# Fitting a Helical Minibinder to the Methionine-Rich Face of a Copper Chaperone

## The starting design and how it sat

The target was the copper chaperone PCu(A)C from Gammaproteobacteria, a member of a protein family that helps supply copper to cytochrome c oxidase.

Target sequence: MIGFSRFRVSTFLLVVLLASCVPAPEGPELTFEAAWIRAAPPGHGMTAGFGTLTNHGPDAIELVGFGSPTWADVSLHRTELVDGVSRMREVESLTVPADGSVELAPGGYHLMLMMPAGPAVPGDKVTVTMTTADGRTFLHEVPVERR

The binder was a minibinder of 94 residues.

Starting design: QRRREARMFPRFAEFFQEAASQLSPEAREELIAFAKKNFPNYEPLDLGDMTLYFMFVSDEDLERFRDFLKEAAEKHPEFKKILKQFEEFLKELQ

In silico complex, binder last:
Amino acid sequence: MIGFSRFRVSTFLLVVLLASCVPAPEGPELTFEAAWIRAAPPGHGMTAGFGTLTNHGPDAIELVGFGSPTWADVSLHRTELVDGVSRMREVESLTVPADGSVELAPGGYHLMLMMPAGPAVPGDKVTVTMTTADGRTFLHEVPVERR
Amino acid sequence: QRRREARMFPRFAEFFQEAASQLSPEAREELIAFAKKNFPNYEPLDLGDMTLYFMFVSDEDLERFRDFLKEAAEKHPEFKKILKQFEEFLKELQ
Repeated sequence: MIGFSRFRVSTFLLVVLLASCVPAPEGPELTFEAAWIRAAPPGHGMTAGFGTLTNHGPDAIELVGFGSPTWADVSLHRTELVDGVSRMREVESLTVPADGSVELAPGGYHLMLMMPAGPAVPGDKVTVTMTTADGRTFLHEVPVERR
Repeated sequence: QRRREARMFPRFAEFFQEAASQLSPEAREELIAFAKKNFPNYEPLDLGDMTLYFMFVSDEDLERFRDFLKEAAEKHPEFKKILKQFEEFLKELQ
């Protein structure tokens, strides 16, 4: 009758811990989700870009630069309502919270793209580059859409 | 050089957005009618509860715009403030 009480619970705990291991997903730390750039036919010198910036990492990301190989300038702007007046201003940086996101949408933040190398027609892709305060660069392929 | 020019013109889009939002509907219609006639890449983006104004203007277009504001201020006193703001904007471009 003594043999049943001698089995140790600690042996089963070790097995349970090993079975819980799941590899972390791989992917870029910053993504630009549901992103799009408004079509810019010939003769148009600027357009806007929208989407959601999602930070999948444990640390906040401070974006300090924006660019594209096919547009001479890309900048971040914010539109806000101050005392009934709609104001649009360039912002120098944007912080994307750890495990969080920032929406680039009408009435808020948006990208402004200036002086294209050629027309931006629906179905094209634009490479948008984003640079962090700590010197990383993220590249996004963003579709051109007629919205 | 091309990059410097690209940086100049988002600032006019910012100015135009703020000007349009300050104006009464009647005065705003006059501002928009001028832009549609005189800015060849004028294309507003209507997003429901707001409009973003896209345009790329030359120095000549800026002078035409100043002349428009002077004339409009004679008919719509609201444009007197806009003209003053635009003259400050032009100083900042130099």

Both the structures and the binding outcomes described here were computed; none was measured in a laboratory.

The binder's first helix lay along the target's strands. Its Pro10 touched target Met112 and Met114, its Glu14 reached target His77, Met88 and Arg89, and its Gln17, Glu18, Ser21 and Gln22 continued along target residues Val85 to Arg89. A second contact region came from the binder's loops and short strands. There, binder Glu43 paired with target Arg38, binder Leu47 and Met50 met the loop around target Pro106 and Gly107, and binder Phe54 lay over target Met46, Thr47 and Ala48. The site was therefore mixed: greasy methionines beside charged arginines, with exposed backbone in the loops.

Each design below is compared with the current lead, meaning the best design up to that point.

## Asn41 to Ser with Phe56 to Gln

This design carried two substitutions in binder loops, Asn41 to Ser and Phe56 to Gln. With both in place, the binder was predicted to attach to the target less firmly, and the starting design remained the current lead.

In the lead, the Asn41 side chain hydrogen-bonded to the backbone of target Gly43 and rested against target His44. Phe56 sat at the edge of the site, only grazing target Gly45, Met46 and Met115. The model of the variant was too uncertain to show what replaced these contacts. One plausible inference is that serine, being shorter than asparagine, reached Gly43 less well, but the two changes cannot be separated.

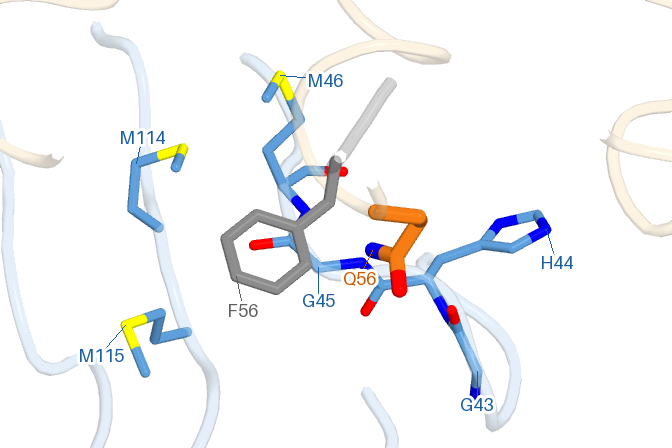
Binder Phe56 to Gln laid onto the starting design's pose, with the old side chain in gray, the new one in orange and target residues including Gly45, Met46 and Met115 in blue. Here and below, any dashes link polar atoms that lie close in one sampled model; the description keeps to bonds found in a majority of the models.

## Ala13 to Thr with Glu14 to Pro

Here two neighbors in the binder's first helix changed, Ala13 to Thr and Glu14 to Pro. The thing to know about this pair is that it was predicted to weaken the interaction with the target. The current lead did not change.

Ala13 had made only slight contact with target Met46, Met88 and Met112. Glu14 had done much more: it hydrogen-bonded to target His77 and to the backbone of target Glu90, and lay against His77, Met88 and Arg89. No dependable arrangement emerged for the new side chains. Proline has no carboxylate with which to replace those polar contacts, which probably contributed, although the threonine beside it may also have mattered.

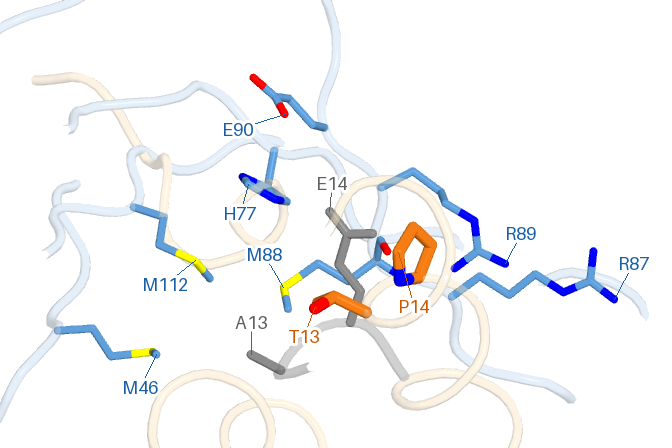
Binder Glu14 to Pro and Ala13 to Thr laid onto the starting design's pose, near target His77, Met88, Arg89 and Glu90.

## Glu5 to Val with Asn41 to Asp

This design combined Glu5 to Val, near the start of the binder's first helix, with Asn41 to Asp in the loop. For binding to the target, the pair was predicted to be detrimental, and it was not carried forward.

Glu5 had no lasting contact with the target in the lead, whereas Asn41 held the backbone of target Gly43 and touched target His44. The variant's contacts could not be read with confidence. Aspartate is close to asparagine in size but carries a negative charge and lacks the amide group, so it may have been a poorer partner for this loop. The change at Glu5 leaves that inference unproven.

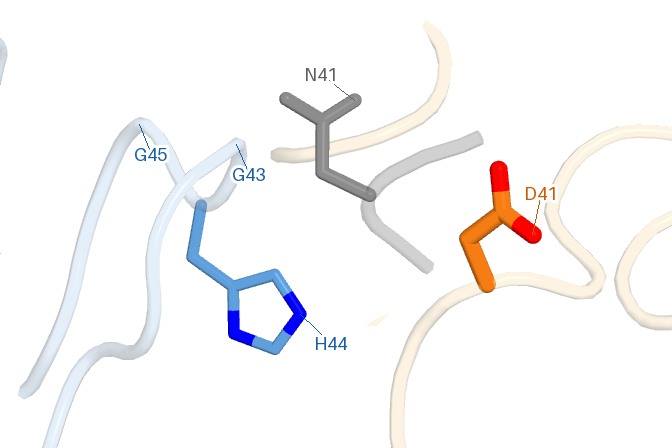
Binder Asn41 to Asp laid onto the starting design's pose, beside target Gly43, His44 and Gly45.

## Pro44 to Ala

A single substitution, Pro44 to Ala, was made in the binder's first strand. Relative to the current lead, it probably bound worse, according to the prediction, and the starting proline was kept.

Pro44 had met the target through its own backbone, which hydrogen-bonded to target Arg38. Its side chain was not the source of that bond. Alanine also has a backbone, but the variant's model was not settled enough to show whether the bond survived. Proline restricts the chain more than alanine does, so a loss of local rigidity is a reasonable inference. Because nothing else changed, the predicted loss belongs to this position.

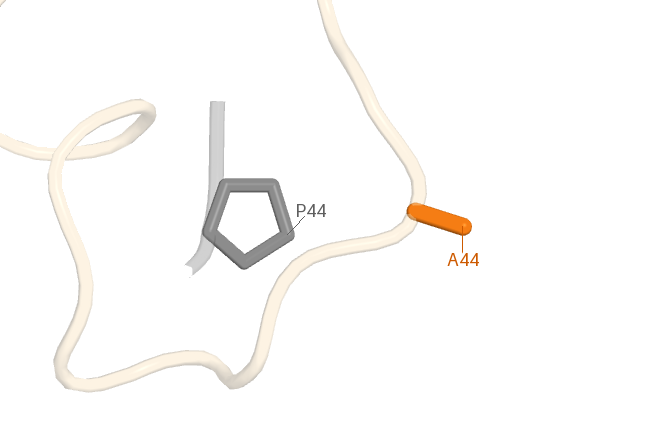
Binder Pro44 to Ala laid onto the starting design's pose, with no target residue close enough to be drawn.

## Gln17 to His with Met50 to Glu

This design joined Gln17 to His, in the binder's first helix, with Met50 to Glu, in a loop. Carrying both, the binder was predicted to attach to the target more firmly. It became the current lead, and both substitutions were carried forward.

Gln17 had hydrogen-bonded to target Ser86 and touched target Met88. His17 kept the hydrogen bond and also lay against Ser86, Arg87 and Met88. Met50 had only rested on target Thr79 and Gly107, while Glu50 hydrogen-bonded to Thr79 and to the backbone of Gly107. Elsewhere, binder Phe56 gained contact with target Met115, but binder Pro44 lost its backbone hydrogen bond to target Arg38, and binder Glu43 lost its packing there. The likeliest reason for the gain is the added polar bonding at position 50, though the contribution of His17 was not isolated.

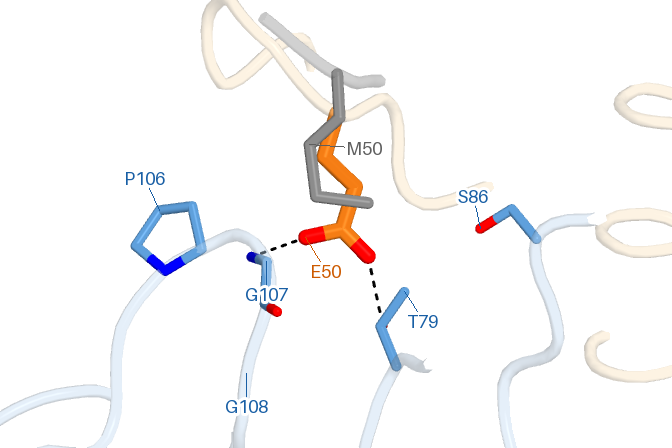
Binder Met50 to Glu near target Thr79, Pro106 and Gly107.

## Phe9 to Asn with Pro10 to Leu

Two adjacent residues near the start of the binder's first helix changed together, Phe9 to Asn and Pro10 to Leu. The thing to know about this pair is that it was predicted to strengthen the interaction with the target by a large margin. Both substitutions entered the current lead.

Phe9 had packed against target Met46 and Met114; Asn9 barely reached them. Pro10 had touched target Met112 and Met114, and Leu10 kept both while adding target His77. Nearby, binder Glu5 now met target Met115, Ala6 met Met114 and Arg7 met Asp73. In exchange, binder Glu14 lost its packing on target Arg89 and its hydrogen bond to the backbone of Glu90. Leucine's flexible, nonpolar side chain plausibly suited the methionine surface, but the pair must share the credit.

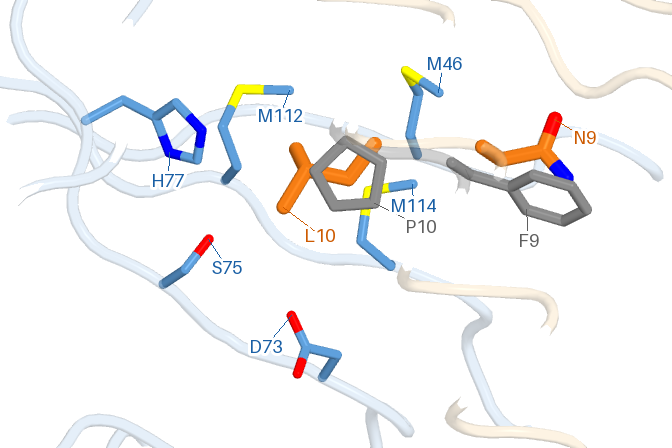
Binder Pro10 to Leu and Phe9 to Asn near target Met46, His77, Met112 and Met114.

## Tyr42 to Phe

The single substitution Tyr42 to Phe removed one hydroxyl group from a binder loop. For binding to the target, it was predicted to be beneficial, and Phe42 was carried forward in the new current lead.

Neither tyrosine nor phenylalanine made a steady contact with the target. Binder Glu50 gained packing on target Gly107, while neighboring binder Glu43 lost both its hydrogen bond to target His44 and its packing there. These mixed changes do not explain the predicted gain. It can be assigned to position 42, but its cause remains open.

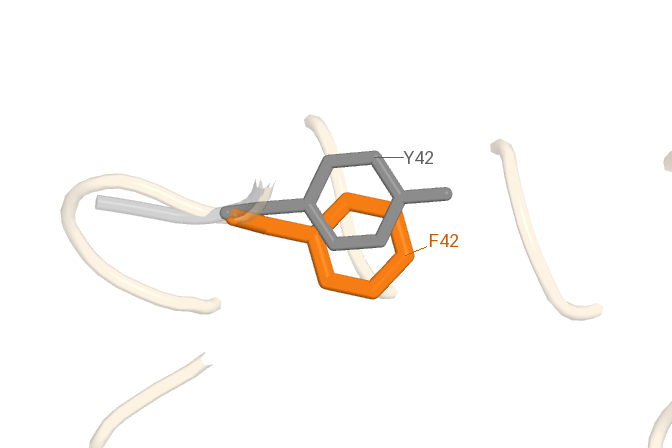
Binder Tyr42 to Phe, with no target residue close enough to be drawn.

## Phe34 to Tyr with Ile82 to Val

This design changed two helical binder residues away from the interface, Phe34 to Tyr and Ile82 to Val. Relative to the current lead, it probably bound about the same, by prediction, and the lead was retained.

None of the old or new side chains made a steady target contact. Binder Arg11 gained a salt bridge with target Glu90, yet this brought no clear predicted benefit. The small changes in polarity and size were evidently tolerated as a pair.

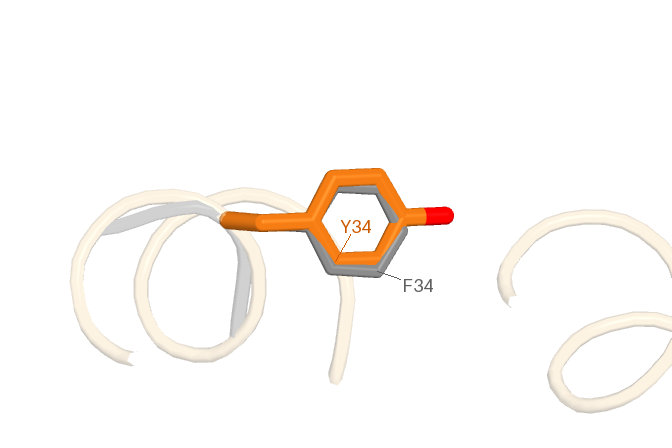
Binder Phe34 to Tyr, with no target residue close enough to be drawn.

## His17 to Val with Phe54 to Ile

Here His17 to Val, in the binder's first helix, was joined with Phe54 to Ile, in its second strand. Carrying both, the binder was predicted to attach to the target less firmly, so His17 and Phe54 stayed in the current lead.

His17 had hydrogen-bonded to target Ser86 and covered Ser86, Arg87 and Met88; Val17 touched only Ser86. Phe54 had spanned target Met46, Thr47 and Ala48; Ile54 kept only Met46. The shared pattern was a smaller side chain with a narrower footprint, a likely reason for the loss. How much each position contributed is unknown.

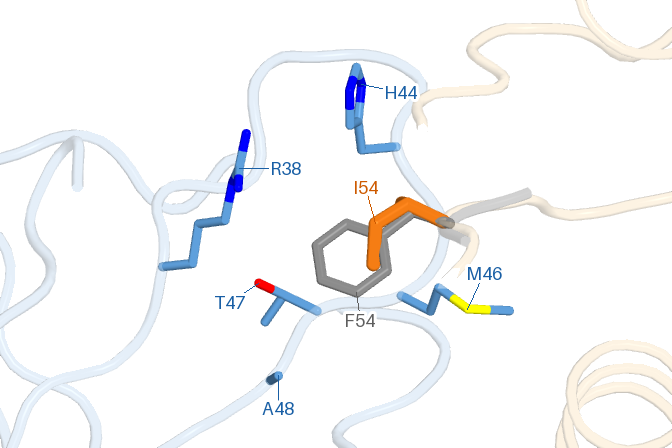
Binder Phe54 to Ile near target Met46, Thr47 and Ala48.

## Gln22 to Met with Phe56 to Asp

This design paired Gln22 to Met, in the binder's first helix, with Phe56 to Asp, in a loop. The thing to know about the pair is that it was predicted to leave the strength of the interaction about the same. The current lead was unchanged.

Met22 rested on target Val85, just as Gln22 had. At position 56 the chemistry changed more: phenylalanine had packed on target Gly45, Met114 and Met115, whereas aspartate hydrogen-bonded to the backbone of Gly45. Around them, binder Arg3, Glu18 and Leu45 gained packing on target Met115, Val85 and Phe50, while contacts from binder Arg2, Glu5 and Ala6 to target Met114 and Met115 were lost. A polar bond may have offset the lost nonpolar contact.

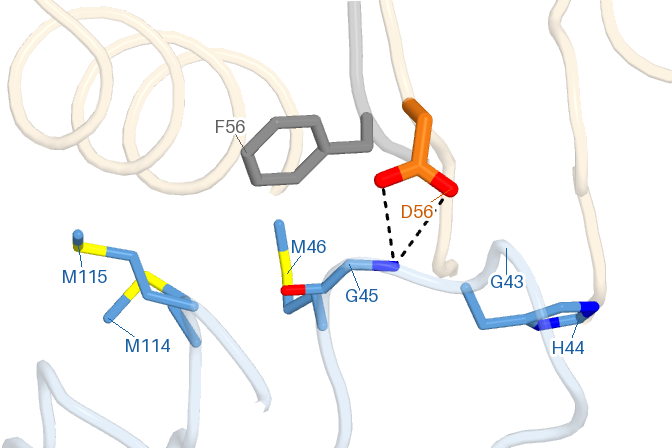
Binder Phe56 to Asp near target Gly45, Met114 and Met115.

## Phe56 to Asp with Gln85 to Arg

Phe56 to Asp appeared here with a different partner, Gln85 to Arg in the binder's fourth helix. For binding to the target, this combination was predicted to be roughly neutral, and neither substitution was carried forward.

Asp56 again exchanged packing on target Gly45, Met114 and Met115 for a hydrogen bond to the backbone of Gly45. Position 85 had no steady target contact before or after. Binder Leu10 gained contact with target Met46, while several contacts from the start of the helix to Met114 and Met115 were again lost. The same exchange of nonpolar for polar contact plausibly accounts for the small net effect.

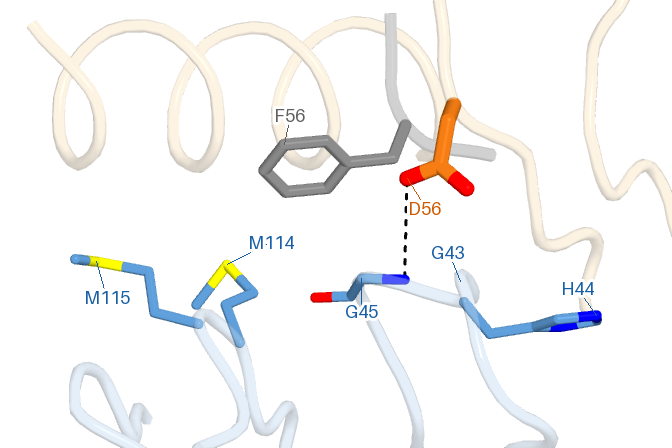
Binder Phe56 to Asp, in the design that also carried Gln85 to Arg, near target Gly45, Met114 and Met115.

## His17 to Gln with Glu50 to His

This design returned position 17 to glutamine and changed Glu50 to His. Relative to the current lead, it probably bound worse, according to the prediction, and both lead residues were retained.

Gln17 kept the hydrogen bond to target Ser86 but packed only on Met88, losing contact with Ser86 and Arg87. His50 kept its hydrogen bond to target Thr79 but lost the one to the backbone of Gly107, along with packing on Pro106 and Gly107. The reduced polar and packing contact offers a likely explanation, without showing which position mattered more.

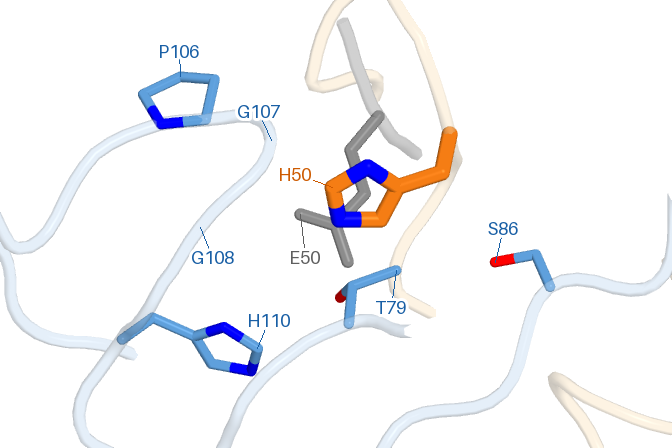
Binder Glu50 to His near target Thr79, Pro106 and Gly107.

## Leu47 to Glu

One substitution, Leu47 to Glu, placed a negative charge in a binder loop. Carrying it, the binder was predicted to attach to the target less firmly, and Leu47 remained in the current lead.

Leu47 had packed on target Phe50 and Pro106. Glu47 kept Pro106 but exchanged Phe50 for target Trp36. Binder Glu18 gained contact with target Val85, while binder Phe56 lost contact with Met114. A charged side chain is poorly matched to these largely nonpolar neighbors, a probable reason for the loss, which here can be assigned to a single position.

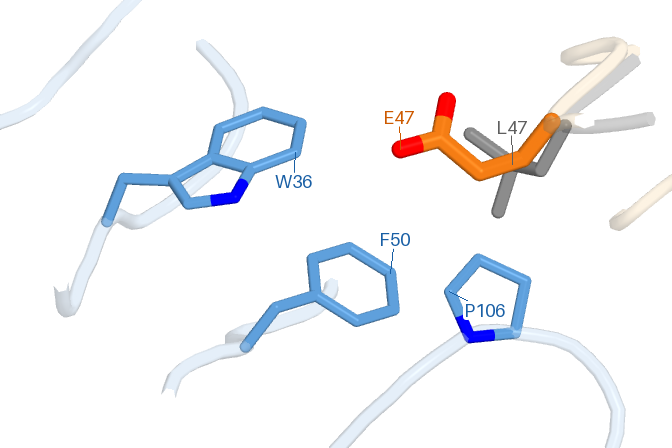
Binder Leu47 to Glu near target Trp36, Phe50 and Pro106.

## Leu10 to Val with Glu43 to Lys

This design shortened Leu10 to Val in the binder's first helix and reversed a charge with Glu43 to Lys in its first strand. The thing to know about the pair is that it was predicted to weaken the interaction with the target. Leu10 and Glu43 were kept.

Val10 retained target Met114 but lost His77 and Met112. Glu43 had formed a salt bridge with target Arg38; Lys43 lost it and made only marginal contact with target His44. Binder Glu14 regained a hydrogen bond to the backbone of target Glu90, although the two acidic side chains sat close together. Placing positive lysine near positive Arg38 was probably unfavorable, but the shorter residue at position 10 may also have contributed.

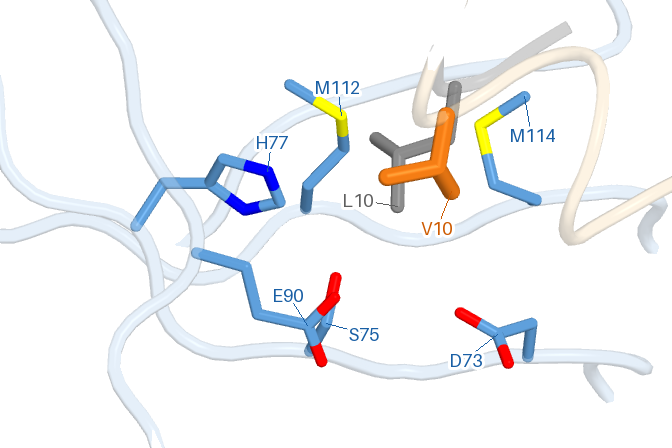
Binder Leu10 to Val near target His77, Met112 and Met114.

## Leu52 to Ala with Phe54 to Asp

Two residues in the binder's second strand changed here, Leu52 to Ala and Phe54 to Asp. For binding to the target, the pair was predicted to be detrimental, and the current lead stood.

Leu52 had packed on target His110; Ala52 touched Met88 instead. Phe54 had covered target Met46, Thr47 and Ala48. Asp54 hydrogen-bonded to target His44 and to the backbone of Gly45 and Met46, but no longer packed on Thr47 or Ala48. Binder Arg11 gained a salt bridge with target Glu90, while binder Glu43 lost its own with Arg38. The new polar contacts apparently did not repay the lost nonpolar surface, though the two substitutions remain entangled.

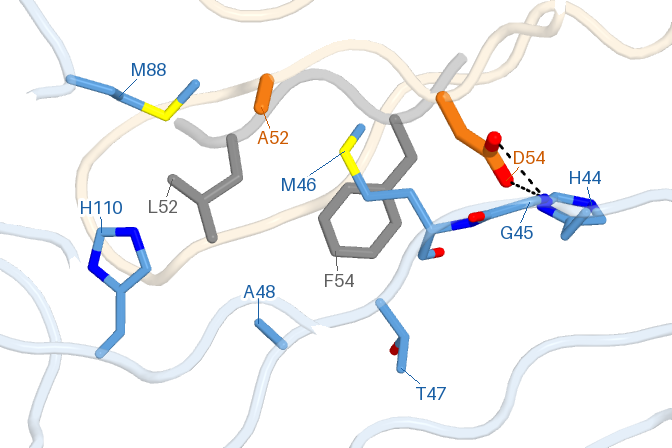
Binder Phe54 to Asp and Leu52 to Ala near target His44, Met46, Thr47, Ala48 and His110.

## Gln22 to Met

Gln22 to Met was made here on its own. Relative to the current lead, it probably bound about the same, by prediction, and Gln22 was retained.

Both side chains packed on target Val85. Binder Arg11 gained a salt bridge with target Glu90, again without a clear predicted benefit. Glutamine and methionine are similar in length, which may be why either could serve at this position.

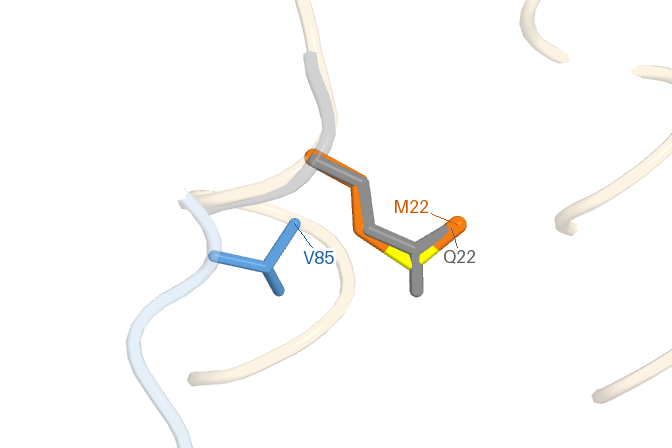
Binder Gln22 to Met beside target Val85.

## The final design

The best design overall was the lead established with Tyr42 to Phe. It differed from the start by Phe9 to Asn, Pro10 to Leu, Gln17 to His, Tyr42 to Phe and Met50 to Glu, and was predicted to bind far better than the starting design.

Final design: QRRREARMNLRFAEFFHEAASQLSPEAREELIAFAKKNFPNFEPLDLGDETLYFMFVSDEDLERFRDFLKEAAEKHPEFKKILKQFEEFLKELQ

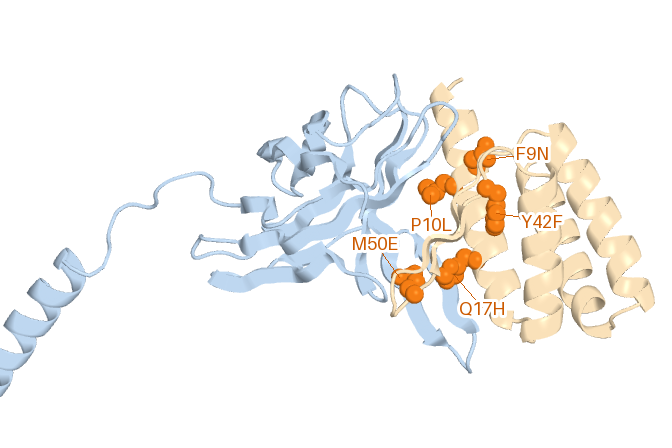
The whole final complex, with the target in pale blue, the binder in pale orange and the side chains that differ from the start shown as orange spheres.

## What this target wants from a binder

The predictions favor a first helix that meets the target's methionine surface with nonpolar side chains and its polar edge with hydrogen-bonding ones. At position 10, leucine was favored over proline and valine, although each comparison included another change. At position 17, histidine was favored over glutamine and valine, again always in company. Glu14 is worth keeping for its contacts with target His77 and Met88, and proline there is best avoided, with the caveat that it was tried only alongside a change at Ala13.

In the loops and strands, the clearest advice comes from single substitutions: keep Pro44, keep a nonpolar residue such as Leu47 near target Phe50 and Pro106, and prefer Phe42 to tyrosine even though its benefit is unexplained. Glutamate at position 50 suits target Thr79 and the backbone of Gly107, and an acidic residue at 43 suits target Arg38. A broad aromatic at 54 suits Met46, Thr47 and Ala48, and asparagine at 41 suits the backbone of Gly43. The evidence for these four comes from paired changes and is less certain.

Some positions were more forgiving. Gln22 could become methionine with little predicted effect, and Phe56 could become aspartate in two pairings, though glutamine there accompanied a loss in the starting design. Overall, the predictions caution against placing charge on the nonpolar patch, reversing charge opposite Arg38, or trading broad packing for a few polar bonds.